The target is a DUF4783 domain-containing protein from Gammaproteobacteria.

Target sequence: MNRLIATWMLFALLAAPAFGQQDVEQQKIAYLIDAVANLKDATFIRNGIAYDAAHAADHMRLKLRYYGSRVKTAKDFIIYCATGSSMSGIKYSIRFHDGHSIDSATFLRGKLTEYELRTGSDTR

Starting minibinder sequence: MSEEERQAAIRATQEAISSLFSLVSAIEEAATDENDEEARRLEQEVLKTIDQLELILARLQSM

Structure prediction before any mutation:
């Protein structure tokens, strides 16, 4: 059972929206990585090679660790960690069981929008 | 390249990629914490190498 974040809410209303915004962004990034890790019946394509959800999520965690403080928002995470290979220019994609594919960045932007609407954390 | 040679190269490349993921796991186990700069740098080098091998593998599979 998760949780918990409710105690943080009190400070965001009174003090530093930028500070509370950083913690909210970290929650969004965790949500996006979990959305990848838990995606059923899908294959993740990187440079034309197929990977399962666990490998895709681990790869995104490694890129997140590498980019470090340059990833300040969930949108930064998508740009730096989930869009494509900077070496090849090939975008990452997800192939679903029914055979259709979508860019990983497009999939994750959709998930981010859903999260923001559900939690009221849309930053305009 | 013959079909047999191409398939052997595909398998060798797949095995190399698999070994590099095992290396990532070993680096993560050896890391002192999430802020271990040496572990992070080594993981970056392995990620770049995997990326290159994926491009090679994709070329082999499309021949």
């Amino acid at each position: 059972m998760n949780r918990l974040i409710a105690t943080w809410m009190l400070f965001a209303l009174l003090a530093a929206p930028a500070f509370g915004q950083q913690d909210v962004e970290q929650q969004k990034i965790a949500y996006l990585i979990d959305a990848v890790a838990n995606l059923k019946d899908a294959t993740f394509i990187r440079n034309g090679i197929a990977y399962d959800a666990a490998h895709a999520a681990d790869h995104m965690r490694l890129k997140l660790r590498y980019y470090g403080s340059r990833v300040k928002t969930a949108k930064d995470f998508i740009i730096y960690c989930a869009t494509g290979s900077s070496m090849s220019g090939i975008k990452y994609s997800i192939r679903f069981h029914d055979g259709h594919s979508i860019d990983s960045a497009t999939f994750l932007r959709g998930k981010l929008t859903e999260y923001e609407l559900r939690t009221g954390s849309d930053t305009r | 390249m013959s079909e047999e040679e191409r398939q052997a190269a595909i398998r060798a490349t797949q095995e190399a990629i698999s070994s590099l993921f095992s290396l990532v796991s070993a680096i993560e186990e050896a890391a002192t914490d999430e802020n271990d700069e040496e572990a992070r740098r080594l993981e970056q080098e392995v990620l770049k190498t995997i990326d290159q091998l994926e491009l090679i593998l994709a070329r082999l599979q499309s021949m």

Every structure and binding outcome described here is computed rather than measured.

## Candidate 1: L55→F

The binder is changed by L55→F, in its second helix, and the predicted result is a large impairment of binding. The original leucine rests against target loop residues N47 and S88. With phenylalanine, no reliable complex is obtained, possibly because the larger, rigid ring fits poorly between these loops. The starting design remains the baseline.

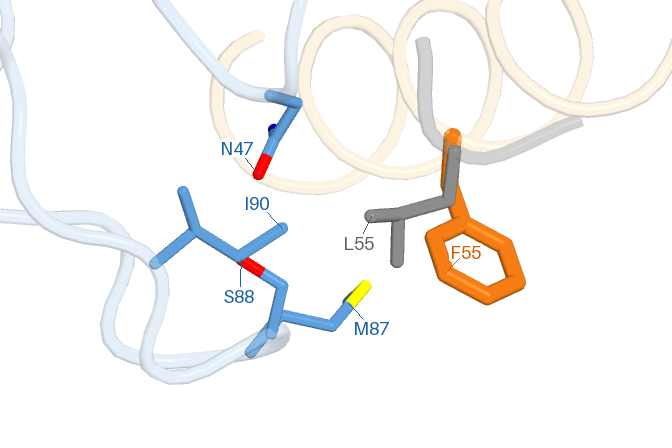
L55→F beside target N47, M87, S88 and I90, with the old side chain in gray, the new one in orange and target residues in blue. Dashes in these pictures mark polar contacts in a single prediction; the text counts only contacts that most of the models share.

## Candidate 2: D51→H

Once D51→H is introduced into helix 2, the design is predicted to bind far more weakly. The aspartate hydrogen-bonds to target N47 and S85 and lies against M87, whereas the histidine variant cannot be placed with confidence. A compact carboxylate probably bridges the two loops in a way that an imidazole ring cannot. The binder keeps D51.

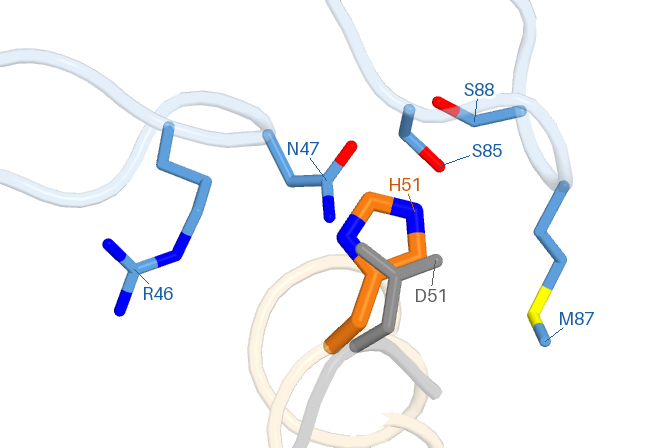
D51→H overlaid on the baseline pose, near target R46, N47, S85, M87 and S88.

## Candidate 3: L47→K

According to the structural model, L47→K in helix 2 sharply decreases binding. The leucine contacts target L62 and K63, and the lysine variant has no well-defined bound position. A positive charge is plausibly unwelcome beside a hydrophobic residue and another lysine. The baseline is unchanged.

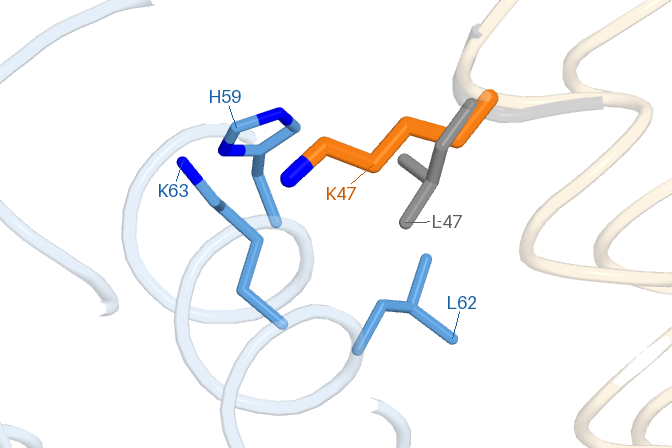
L47→K overlaid on the baseline pose, near target H59, L62 and K63.

## Candidate 4: V24→I/E54→L

The paired change V24→I/E54→L brings a severe impairment of predicted binding. In the baseline, V24 on helix 1 touches target L62. Binder E54 on helix 2 forms a salt bridge with target R46, hydrogen-bonds to N47 and Y51, and lies against I49.

The candidate yields no trustworthy complex and is dropped. Leucine can make none of the glutamate's polar bonds, which is a likely cause, although the two substitutions are not separated here.

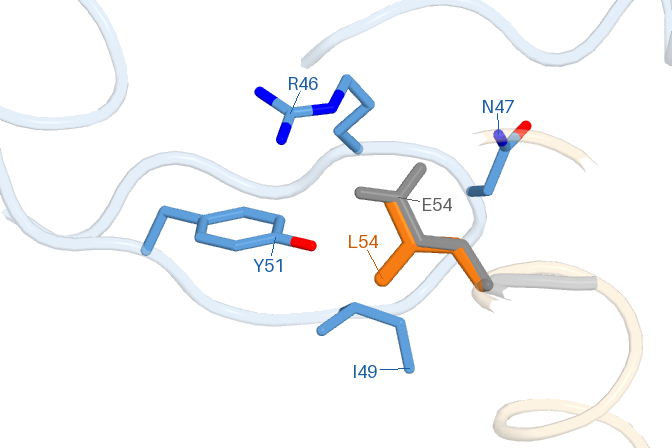
E54→L overlaid on the baseline pose, near target R46, N47, I49 and Y51.

## Candidate 5: D36→E/E43→M

Once D36→E/E43→M is introduced into helix 2, the design becomes a tighter binder in the prediction. Binder position 43 gives up a salt bridge with target R65 but keeps its contact with L62. Position 36 has no consistent target contact before or after.

Methionine may be a better neighbor for the nonpolar L62 than a carboxylate is, but neither substitution is tested alone. Both are carried into the new baseline.

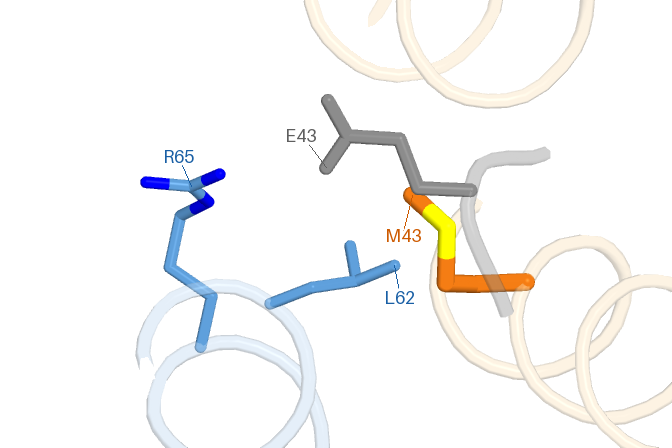
E43→M with target L62 and R65.

## Candidate 6: E54→Q

The model indicates that E54→Q greatly decreases binding. The baseline glutamate bonds with target R46, N47 and Y51, while the glutamine variant has no dependable placement. Glutamine is similar in size and can still hydrogen-bond, so the result points to the negative charge, and its pairing with R46, as the important feature. The binder retains E54.

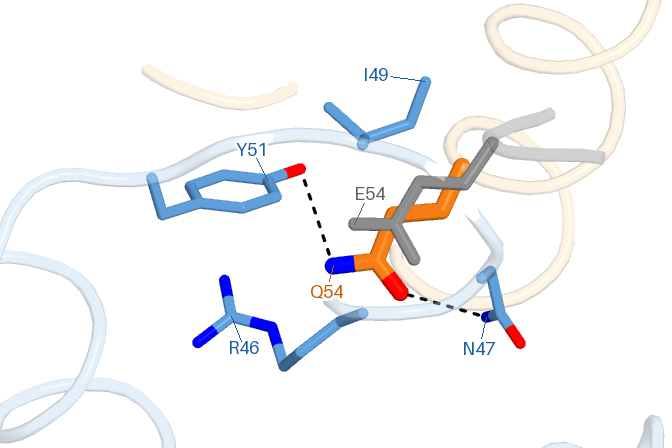
E54→Q with target R46, N47, I49 and Y51.

## Candidate 7: A58→S

The binder is changed by A58→S, near the end of helix 2, with no net effect on predicted binding. Alanine sits against target G48, and serine only grazes N47, G48 and I49. The added hydroxyl appears to find no useful partner at this edge of the interface. The baseline keeps alanine.

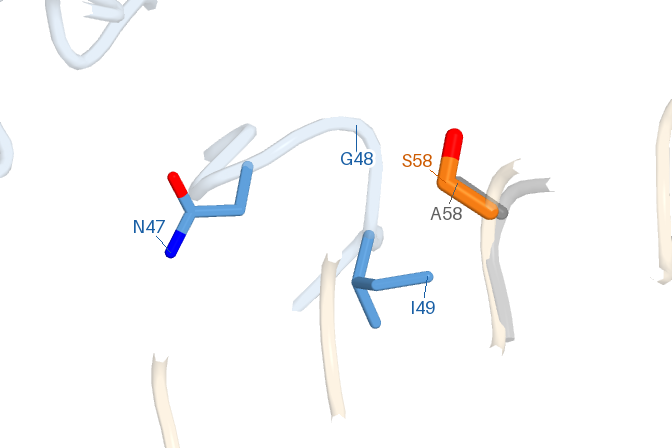
A58→S with target N47, G48 and I49.

## Candidate 8: L47→H

With L47→H in place, the design is predicted to bind much more tightly. In the current baseline, the leucine only brushes target H59, L62 and Y66. Histidine hydrogen-bonds to target R46 and Y66 and fits against L62, K63 and Y66. Elsewhere, binder F21 gains contact with target H59, while binder E36 forms a salt bridge with target R65 and M43 leans on that same arginine.

A mostly uncharged ring that can both pack and hydrogen-bond seems well suited to this partly polar patch. The candidate becomes the baseline.

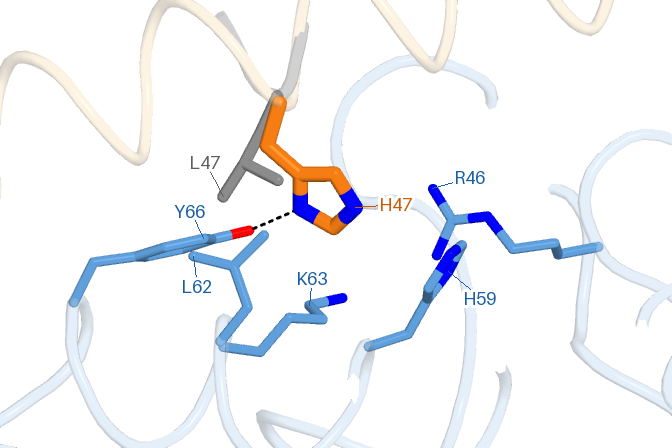
L47→H with target R46, H59, L62, K63 and Y66.

## Candidate 9: E28→A/R40→Q/Q44→G/H47→L

According to the structural model, E28→A/R40→Q/Q44→G/H47→L increases binding. On binder helix 1, position 28 trades its salt bridge with target R65 for a backbone hydrogen bond to that residue. On helix 2, Q40 preserves a hydrogen bond to the R65 backbone while removing a positive charge close to R65, though it no longer contacts target Y66. Binder G44 scarcely reaches Y66, which Q44 lay against. The restored L47 lacks the histidine's hydrogen bonds and rests on Y66 alone.

Binder F21 gains contacts with target H55, D58 and L62. Meanwhile, binder V24 and A58 lose their packing against target L62 and G48, respectively, and binder D51 loses a salt bridge with target R46.

Reduced repulsion and better seating of F21 may outweigh these losses. No single substitution can be credited, and the result does not show that leucine is preferable to histidine. All four substitutions pass into the baseline.

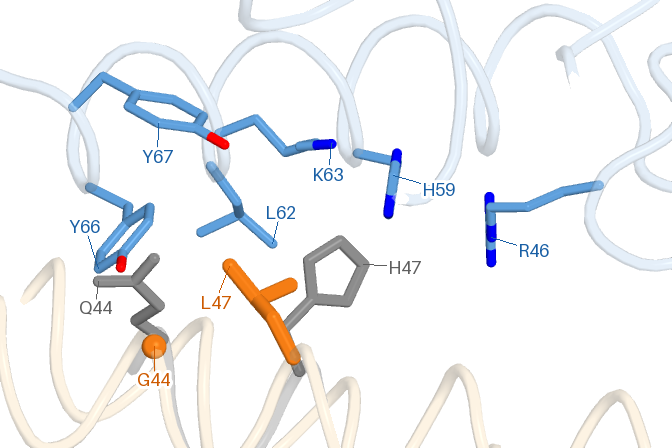
H47→L and Q44→G with target R46, H59, L62, K63, Y66 and Y67.

## Candidate 10: F21→W/L47→F/T49→L/L55→I

The combination F21→W/L47→F/T49→L/L55→I has no net effect on computed binding. On helix 1, W21 keeps target H59 and L62, exchanges H55 and D58 for R46, and hydrogen-bonds to Y51. Binder F47 extends from target Y66 to L62 and K63, whereas binder I55 keeps target N47 but loses M87 and S88. Binder position 49 makes no lasting contact in either form.

Binder V24 and S25 also pick up target L62, and D51 regains its salt bridge with target R46. Gains and losses may cancel, and the baseline stands.

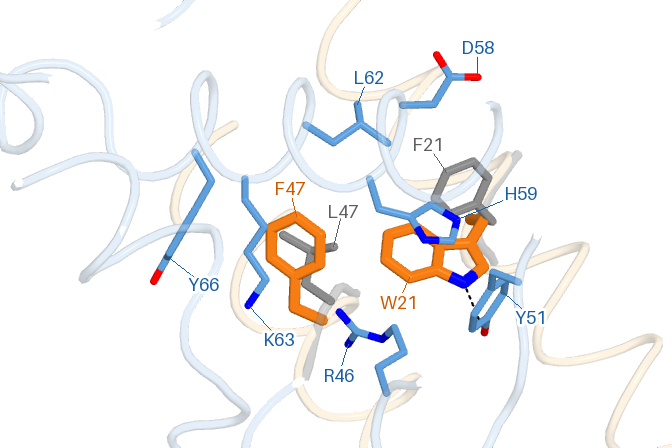
F21→W and L47→F with target R46, Y51, D58, H59, L62, K63 and Y66.

## Candidate 11: F21→M/M43→E/I50→E/E54→Q

Once F21→M/M43→E/I50→E/E54→Q is introduced, the design is expected to be a far weaker binder. M21 loses the phenylalanine's hold on the target helix. Binder Q54 still hydrogen-bonds to target N47 and Y51 but lacks the salt bridge with R46, which now pairs with the previously unengaged binder position 50. Binder E43 pairs with target R65, while A28 and E36 lose their bonds to that arginine.

The new salt bridges evidently do not compensate. E54→Q is already unfavorable alone, and losing the aromatic ring may add to the cost. None of these substitutions is kept.

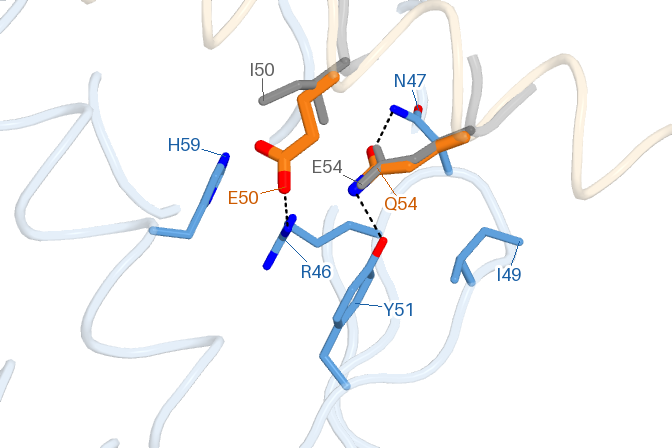
E54→Q and I50→E with target R46, N47, I49, Y51 and H59.

## Candidate 12: I50→P

In the model, I50→P strongly decreases binding. The isoleucine has no persistent target contact, yet the proline variant gives no credible complex. Proline lacks the backbone NH needed for helical hydrogen bonding, so it probably distorts helix 2 just ahead of binder D51 and E54. The baseline keeps I50.

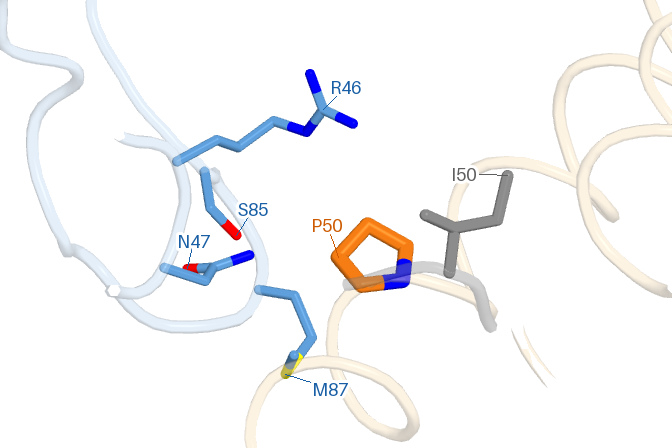
I50→P overlaid on the baseline pose, near target R46, N47, S85 and M87.

## Candidate 13: Q52→I

Helix 2 is changed by Q52→I, and predicted binding stays about the same. Both side chains lie against target M87. A more hydrophobic partner for this loop methionine seems to offer little advantage, and the substitution is not adopted.

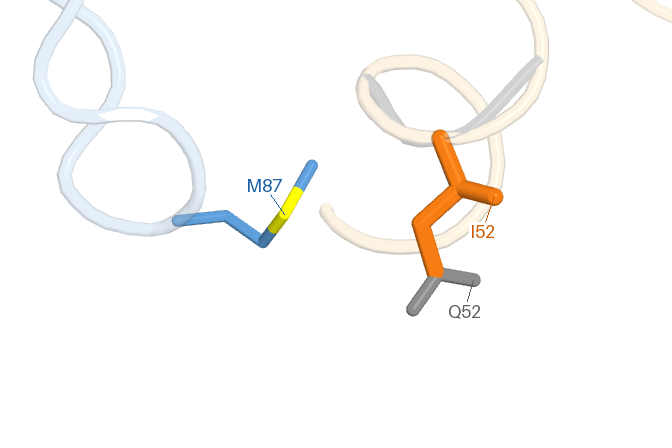
Q52→I with target M87.

## Candidate 14: L47→D/L57→K

With L47→D/L57→K in helix 2, the design becomes a much weaker binder in the prediction. D47 leaves target Y66, hydrogen-bonds to H59 and contacts L62 and K63. K57 touches target I49, as the leucine does. Binder V46 gains target L62, but F21 loses target H55, D58 and H59.

Partly burying a charge at position 47 and unseating F21 could explain the decline, although K57 may also contribute. Both leucines stay in the baseline.

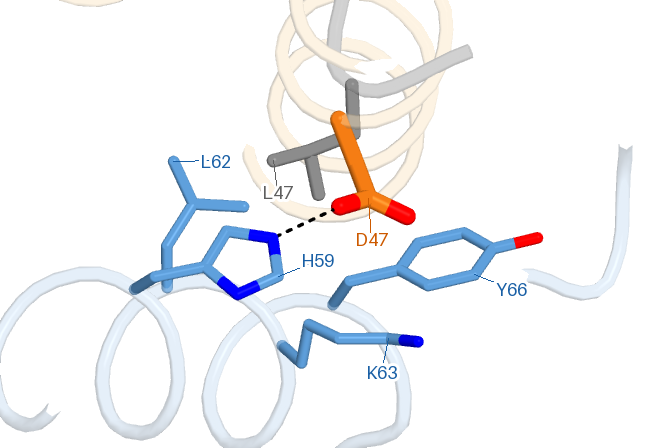
L47→D with target H59, L62, K63 and Y66.

## Candidate 15: A28→T/E54→W

According to the structural model, A28→T/E54→W greatly decreases binding. In the baseline, A28 makes a backbone hydrogen bond to target R65, and E54 bonds with target R46, N47 and Y51. The candidate's position on the target is uncertain. A bulky, uncharged tryptophan likely disrupts the polar site, though a cost from threonine cannot be excluded. Neither substitution is retained.

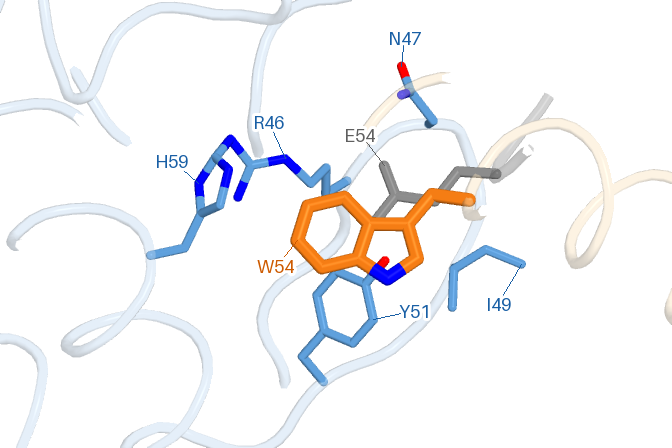
E54→W with target R46, N47, I49, Y51 and H59.

## Candidate 16: A58→Q

The substitution A58→Q leads to no appreciable change in computed binding. Alanine now only skims target N47 and I49, and glutamine settles against G48. As with serine, the result suggests a tolerant, peripheral position. The baseline is unchanged.

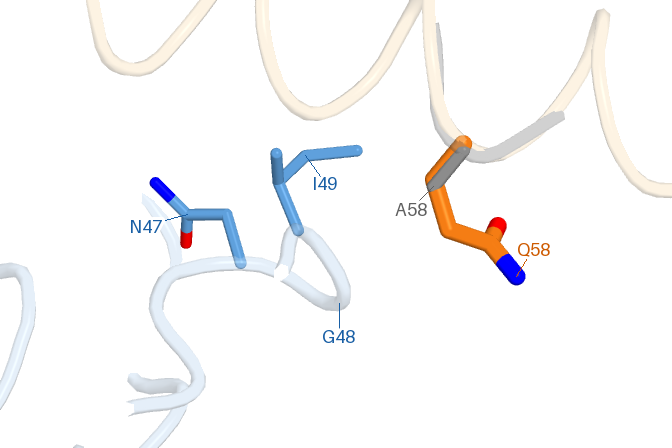
A58→Q with target N47, G48 and I49.

## Candidate 17: E54→G

Once E54→G is introduced, the design is predicted to bind far more weakly. Glycine removes the whole side chain that engages target R46, N47, I49 and Y51, and no convincing bound arrangement emerges. Loss of these interactions is the likely cause, perhaps compounded by a more flexible helix. The glutamate stays.

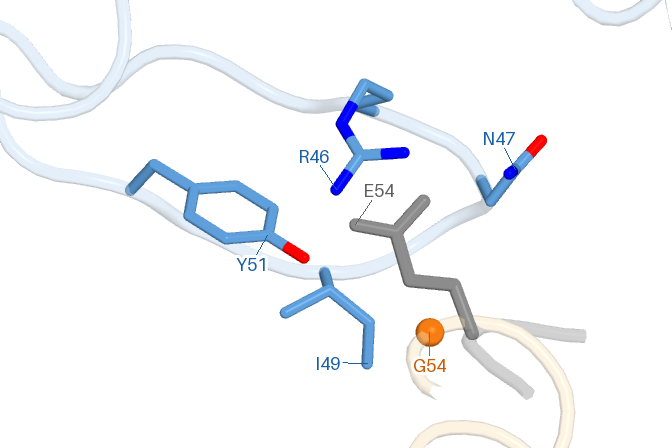
E54→G with target R46, N47, I49 and Y51.

## Overall result and target preferences

Candidate 9 is the best design overall, with predicted binding far stronger than that of the starting design and a confidently modelled interface. Its net substitutions are E28→A/D36→E/R40→Q/E43→M/Q44→G.

Final sequence: MSEEERQAAIRATQEAISSLFSLVSAIAEAATDENEEEAQRLMGEVLKTIDQLELILARLQSM

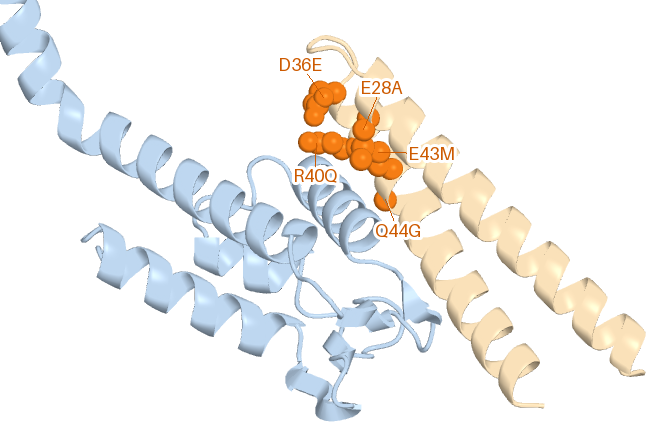
The final complex, with the target in pale blue, the binder in pale orange and side chains that differ from the start as orange spheres.

The predictions favor an unbroken helix 2 carrying two acidic anchors: E54 for target R46, N47 and Y51, and D51 for target N47 and S85. Every candidate that replaces E54 fares much worse, even with glutamine. Beside these anchors, binder position 55 favors an aliphatic side chain such as leucine over phenylalanine.

Along the target helix, the favored designs have an aromatic residue at binder position 21 and methionine at 43. Position 47 suits a largely uncharged side chain: histidine gives a large predicted gain alone, and leucine and phenylalanine are both accommodated in combinations. Around target R65, the best design offers E36 for a salt bridge and neutral A28 and Q40 for hydrogen bonds, although their separate contributions are unresolved. Binder positions 52 and 58 tolerate the substitutions tried without benefiting.

The predictions argue against replacing either acidic anchor, placing a full charge at binder position 47, putting a large ring at 55, or interrupting helix 2 with proline.